The target was phage baseplate assembly protein W from Plesiomonas shigelloides: MFGMDARTGRTLRGFEQLASRLQQLFTTRQGSRYRRRAFGCHVPDYLGRNVSPDVALLIKADMFDAMADPANGITDFSPKRIELKPADAGFFVSIFGHYEGEYVEVKVHV

The starting design was a 72-residue helical minibinder: PSYAESFLEELRERFSLESIRAVLESATPDELAAFRKLIEEALAQNPDRSFLEFFLAIVDDAEEFKRRLDAA

Co-folded model of the target and the binder:
Amino acid sequence: MFGMDARTGRTLRGFEQLASRLQQLFTTRQGSRYRRRAFGCHVPDYLGRNVSPDVALLIKADMFDAMADPANGITDFSPKRIELKPADAGFFVSIFGHYEGEYVEVKVHV
Amino acid sequence: PSYAESFLEELRERFSLESIRAVLESATPDELAAFRKLIEEALAQNPDRSFLEFFLAIVDDAEEFKRRLDAA
């Protein structure tokens, strides 16, 4: 999983795998997976709440903590910044950080 | 307990210091302002300043860093 820039596809395959893993992580309640009960996060618990600036801090803290939890296996990405935006259902997340030495943006919809 | 005290206690108890620092150092100006207000409200209710001084230091550093970027 090594690559080229995102336009040529090599880094894209590794990046797509990272994006898929983060999408899965942030949509999975911890404890809800039969075979991997430690996998997941608490981010879905915020669905249906107003995302005020203070609540946004809690959601982001949960996301950073989930990415740091070894049970979730996110070892190839160093997150630095998270943006939240409202959506018709849930919220859109942009996660910025370093992947394979490059600063990237991963988009997730919760 | 007040909302401010409950919020800050949840943040301290649930999350690693590394995660709290990452959130606050990359927070938006609106998020930093909201967090500072919560700390000020909690200080009015709770005299244990050592717990809250850590959060204030992170917010002060994040706001100063932001001001320096805007000035450049």
């Amino acid at each position: 999983m090594f690559g080229m820039d995102a336009r040529t596809g090599r880094t894209l395959r590794g990046f797509e795998q990272l994006a898929s893993r983060l999408q899965q992580l942030f949509t999975t309640r911890q404890g809800s997976r039969y075979r991997r009960r430690a996998f997941g996060c608490h981010v879905p618990d915020y669905l249906g709440r107003n995302v005020s600036p203070d609540v946004a801090l809690l959601i982001k803290a949960d996301m950073f903590d989930a990415m740091a939890d070894p049970a979730n296996g996110i070892t190839d990405f160093s997150p630095k910044r998270i943006e939240l935006k409202p959506a018709d259902a849930g919220f859109f997340v942009s996660i910025f950080g370093h992947y394979e030495g490059e600063y990237v943006e991963v988009k997730v919809h919760v | 307990p007040s909302y401010a005290e409950s919020f800050l206690e949840e943040l301290r108890e649930r999350f690693s210091l590394e995660s709290i620092r990452a959130v606050l150092e990359s927070a938006t100006p609106d998020e930093l302002a909201a967090f500072r207000k919560l700390i000020e409200e909690a200080l009015a209710q709770n005299p244990d300043r050592s717990f809250l001084e850590f959060f204030l230091a992170i917010v002060d550093d994040a706001e100063e860093f932001k001001r320096r970027l805007d000035a450049a």

The site lay mostly along a target helix, where nonpolar Pro53, Leu57, Leu58, Ala61 and Phe64 were interspersed with charged Asp54, Lys60, Asp62 and Asp65. The binder met it with its first three helices and the loop joining helices 1 and 2. All structures were computed, and each change in binding reflects a model's assessment of the predicted interface, not a measurement. Every mutant was built on, and compared with, the best design so far.

The first mutant, Phe7Tyr with Ser19Gly and Ala22Gln, was predicted to be neutral. In binder helix 1, Tyr7 still lay against target Asp54 and Leu58 and added a hydrogen bond to the Asp54 backbone. In helix 2, Gln22 bonded to the backbone of target Pro79, but Gly19 gave up serine's hydrogen bond to target Asp65. Gains and losses may have cancelled, and the starting design stayed.

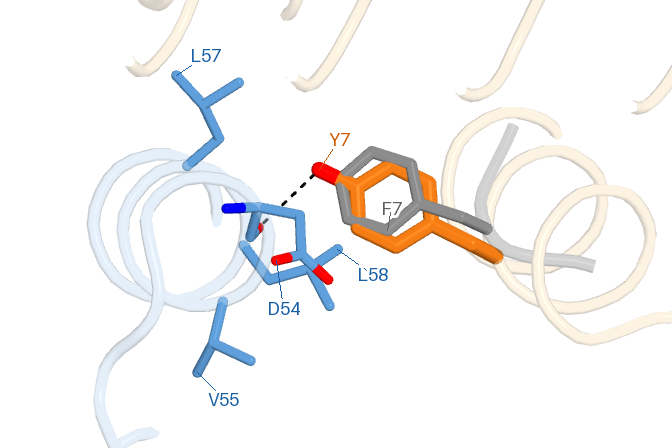
Phe7Tyr, with the old side chain in gray, the new one in orange, and target Asp54, Val55, Leu57 and Leu58 in blue. Throughout, dashed lines are the polar contacts of just the one model drawn; a bond that most other predictions lack is treated as absent in the text.

Combining Glu13Arg, Ser19Gly and Val23Ala left predicted binding about the same. Binder Val23, in helix 2, had touched target Leu57, Lys60, Ala61 and Phe64, whereas alanine reached only Lys60 and Ala61. Position 19 again lost its hydrogen bond, and position 13 stayed off the target. New contacts, including binder Leu11 and Phe15 against target Leu58, may have compensated.

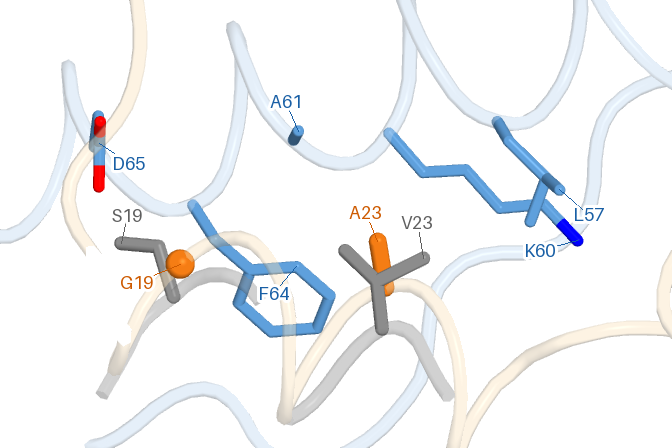
Val23Ala and Ser19Gly beside target Leu57, Lys60, Ala61, Phe64 and Asp65.

Arg14Gln with Phe35Ala was predicted to strengthen binding. Yet Gln14, in binder helix 1, lacked arginine's salt bridge to target Asp62, and Ala35, in helix 3, only grazed target Leu57, where the phenylalanine had rested. Binder Ser19 gained contact with target Phe64, but the contacts did not readily explain the improvement. Both replacements were carried forward.

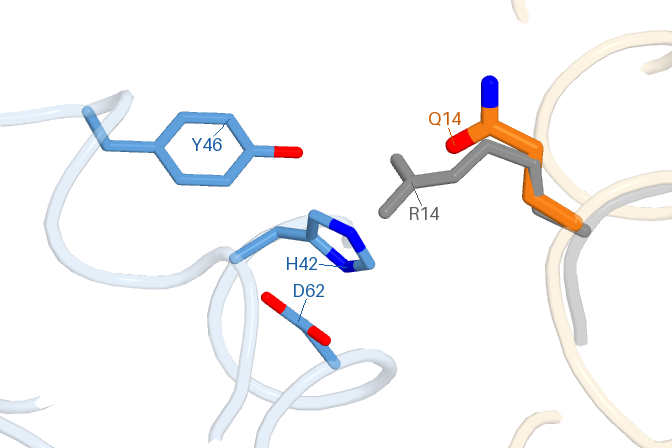
Arg14Gln with target His42, Tyr46 and Asp62.

Ser26Asp and Glu31Arg together were predicted to weaken binding greatly. Binder Ser26 had touched target Arg81, while Glu31, in helix 3, had lain against target Pro53, Ala56 and Leu57 and formed a salt bridge with Lys60. Reversing that charge plausibly turned attraction into repulsion, although the mutant could not be placed reliably enough to read its contacts.

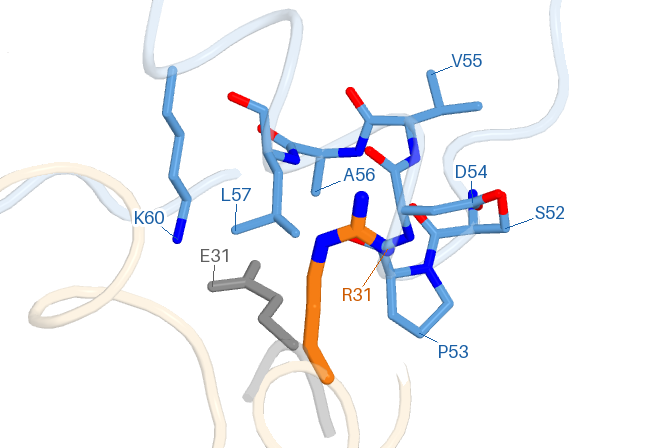
Glu31Arg laid onto the earlier design's pose, near target Pro53, Ala56, Leu57 and Lys60.

Pairing Gln14Glu with Ala34Pro was predicted to be deleterious. Binder Ala34 had touched target Pro53 and Asp54; proline kept only Pro53, and nearby binder Asp30 lost its own contact with that residue. Proline lacks a backbone amide hydrogen and may have disturbed helix 3, while Glu14 put a negative charge near target Asp65.

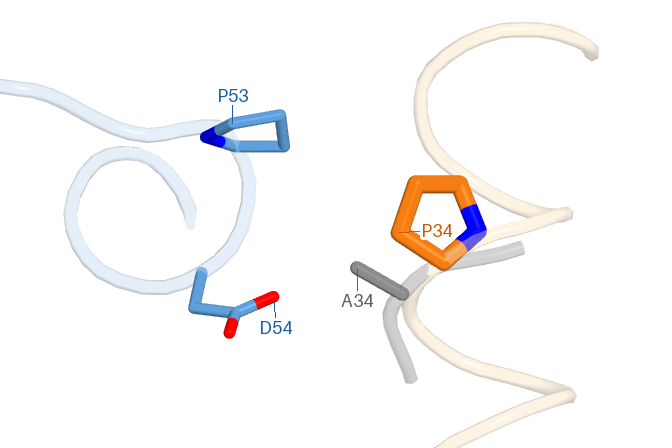
Ala34Pro beside target Pro53 and Asp54.

The mutant carrying Phe15His, Ala22Leu and Ser26Gly was predicted to boost binding. In the binder's loop, His15 preserved phenylalanine's packing against target Ala61 and Asp62 and hydrogen-bonded to Asp65, suggesting that a polar ring suited this acidic patch. In helix 2, the longer Leu22 reached target Lys80 as well as Phe64, while Gly26 only brushed target Lys60 and Arg81. Their separate contributions were unresolved, and all three joined the best design so far.

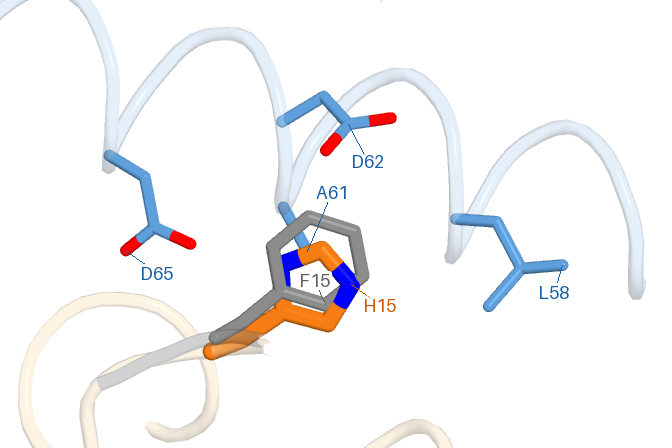
Phe15His with target Leu58, Ala61, Asp62 and Asp65.

Leu11Met, Val23Ala and Pro47Asp were jointly predicted to diminish binding. Binder Leu11, in helix 1, had scarcely reached the target, and methionine settled against target Leu57 and Leu58. However, binder Ala23 lost target Leu57 and Ala61, and binder Leu22 lost target Lys80. Position 47, in a binder loop, had no lasting contact before or after.

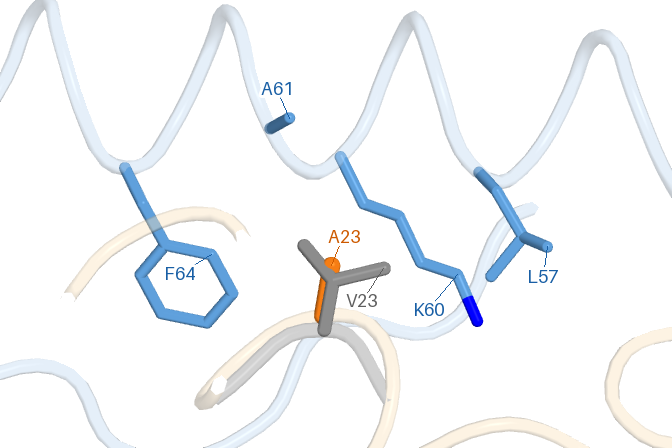
Val23Ala facing target Leu57, Lys60, Ala61 and Phe64.

Leu11Met with Arg12Lys was predicted to weaken binding. Binder Met11 again met target Leu57 and Leu58, while neither residue at position 12 engaged the target. Added contact was thus no guarantee of improvement. Leucine may have supported the binder's fold better, though the methionine was never tested alone.

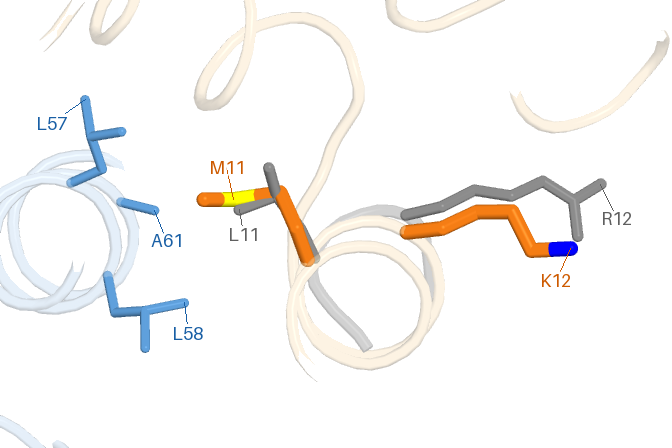
Leu11Met and Arg12Lys with target Leu57, Leu58 and Ala61.

For Val23Ala with Asp30Glu and Gln45Glu, the prediction was neutral. Binder Ala23 lost target Leu57. In helix 3, Glu30 touched target Pro53 more lightly than aspartate had, and position 45 remained outside the interface. Binder His15 switched its hydrogen bond from target Asp65 to Asp62, suggesting that either carboxylate could serve.

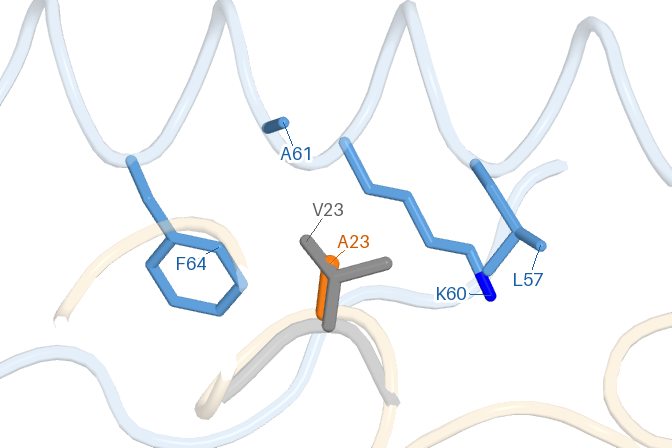
Val23Ala near target Leu57, Lys60, Ala61 and Phe64.

Glu10His plus Val23Ala made little difference to predicted binding. His10, in binder helix 1, skimmed target Leu58, where glutamate had made no stable contact. Binder Ala23 lost target Leu57 and Ala61, but its neighbor Leu24 now met Leu57, perhaps covering for the smaller side chain.

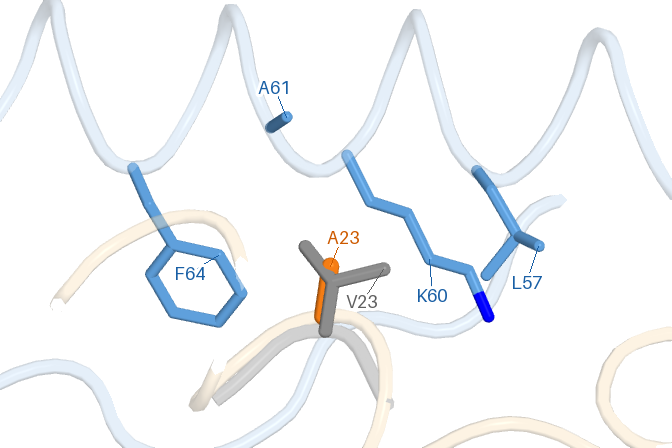
Target Leu57, Lys60, Ala61 and Phe64 around the binder's Val23Ala replacement.

Val23Ala, Asp30Glu and Phe65Glu together were predicted to be neutral. Binder Ala23 again lost target Leu57, Glu30 eased off target Pro53, and His15 switched to target Asp62. The binder's own position 65, in helix 4, did not engage the target, which may explain why so drastic a chemical change was tolerated.

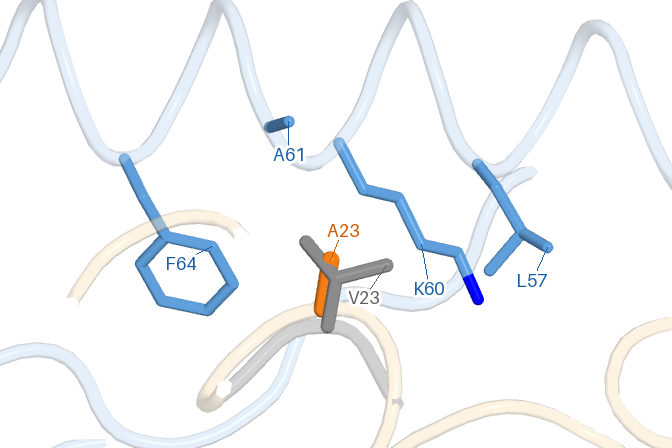
Val23Ala alongside target Leu57, Lys60, Ala61 and Phe64.

Ser16Asn with Ala27Asp was predicted to be strongly deleterious. Binder Ser16 had held target Asp65 through both backbone and side-chain hydrogen bonds, and Ala27, in the next loop, had sat at the edge of target Leu57 and Lys60. The binder now adopted a different pose in which neither new residue kept contact. Asparagine may have fitted serine's geometry poorly, or aspartate may have been unwelcome beside a leucine.

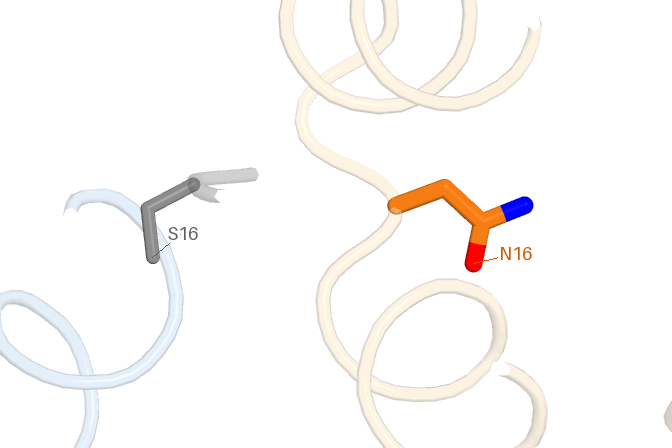
Ser16Asn with the old binder laid onto the new pose and no target residue close enough to draw.

Combining His15Phe with Val23Ala was predicted to diminish binding. Binder Phe15 touched target Asp65 but could not replace histidine's hydrogen bond, and Ala23 lost target Leu57. Since Val23Ala had appeared in several neutral mutants, losing the histidine was the likelier cause.

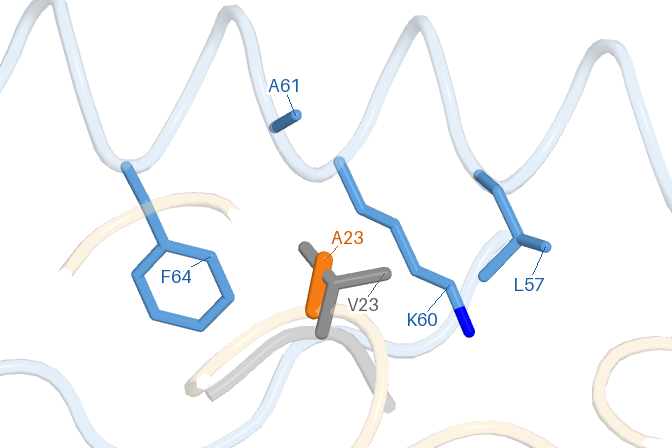
Val23Ala shown with target Leu57, Lys60, Ala61 and Phe64.

With Tyr3Ser and Leu38Arg, predicted binding weakened sharply. Tyr3, in binder helix 1, had hydrogen-bonded to target Asp54, which the short serine did not reach. In helix 3, Arg38 turned leucine's marginal contact with that aspartate into a salt bridge, but binder Asp30 and Ala34 lost contact with target Pro53 and Asp54, respectively. The new charge pair apparently could not replace the original arrangement.

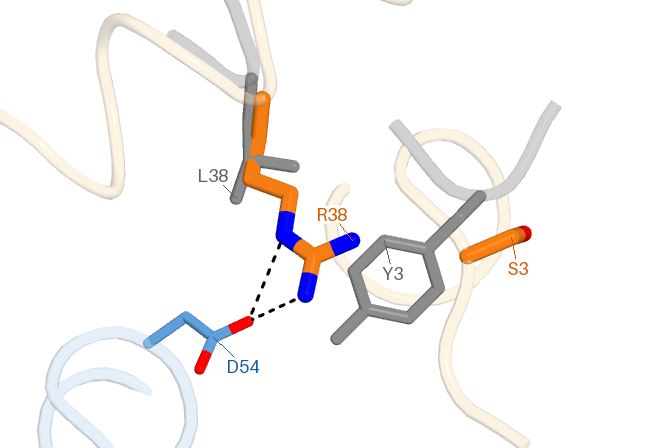
Leu38Arg and Tyr3Ser with target Asp54.

A mutant with Glu5Thr, Glu41Gln and Pro47Asp was predicted to be deleterious. These binder positions, in helix 1, helix 3 and a loop, had no persistent target contacts in either form, so the interface offered no explanation. Both mutants containing Pro47Asp fared worse, possibly because proline helped shape that loop.

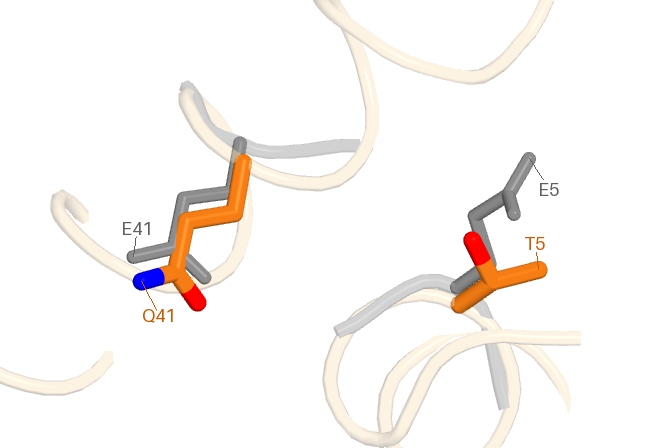
Glu5Thr and Glu41Gln, with no target residue near enough to draw.

Phe7Met plus Leu38Lys was predicted to diminish binding greatly. Binder Phe7 had spanned target Asp54, Leu57 and Leu58, but methionine retained only Leu58. Binder Lys38 formed a salt bridge with target Asp54, while binder Tyr3 and Ala34 lost their hold on it. As with arginine, a positive residue at 38 may have displaced that aspartate's other partners, though both mutants also removed an aromatic ring.

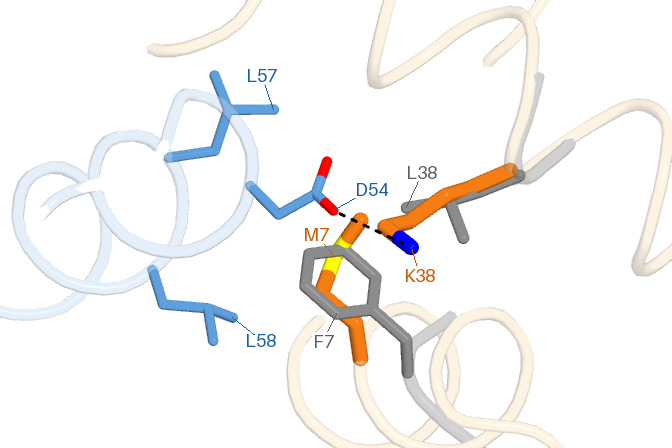
Phe7Met and Leu38Lys beside target Asp54, Leu57 and Leu58.

His15Met and Asp30Pro together were predicted to weaken binding severely. Binder Met15 still rested on target Ala61 and Asp62 but lacked the hydrogen bond to Asp65. Binder Pro30 kept aspartate's contact with target Pro53. The missing bond echoed the result with phenylalanine at 15, although an effect of proline on helix 3 could not be excluded.

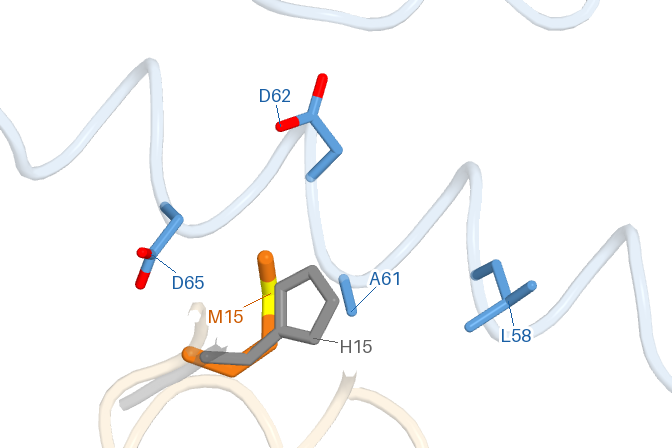
His15Met with target Leu58, Ala61, Asp62 and Asp65.

The best design overall carried Arg14Gln, Phe15His, Ala22Leu, Ser26Gly and Phe35Ala. It had a confidently modelled interface and was predicted to bind far more strongly than the starting design.

Its sequence was: PSYAESFLEELREQHSLESIRLVLEGATPDELAAARKLIEEALAQNPDRSFLEFFLAIVDDAEEFKRRLDAA

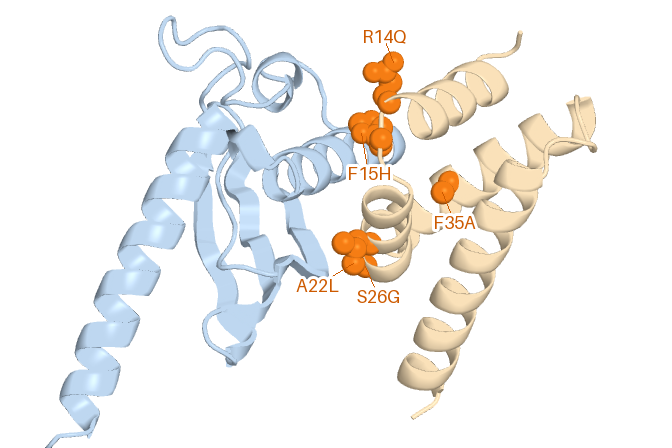
The whole final complex, with the target pale blue, the binder pale orange and side chains that differ from the start as orange spheres.

The predictions favored a binder that covered the target helix's nonpolar face and offered hydrogen bonds at both ends. At one end, binder Tyr3 bonded to target Asp54, with aromatic Phe7 over target Leu57 and Leu58. At the other, binder His15, Ser16 and Ser19 bonded to target Asp65. A polar ring at 15 and a small hydroxyl at 16 appeared preferable, whereas Ser19 seemed more dispensable.

Elsewhere on the binder, the favored arrangement placed acidic Glu31 by target Lys60, small Ala34 against target Pro53 and Asp54, and nonpolar Leu22 and Val23 on target Phe64, with alanine often tolerated at 23. Because replacements always came in groups, the cautions are inferences. The predictions argued against removing the rings at binder positions 3 and 7, disrupting the loop's hydrogen bonds, or introducing positive charge at 31 or 38, proline at 30 or 34, methionine at 11, or aspartate at 27 or 47.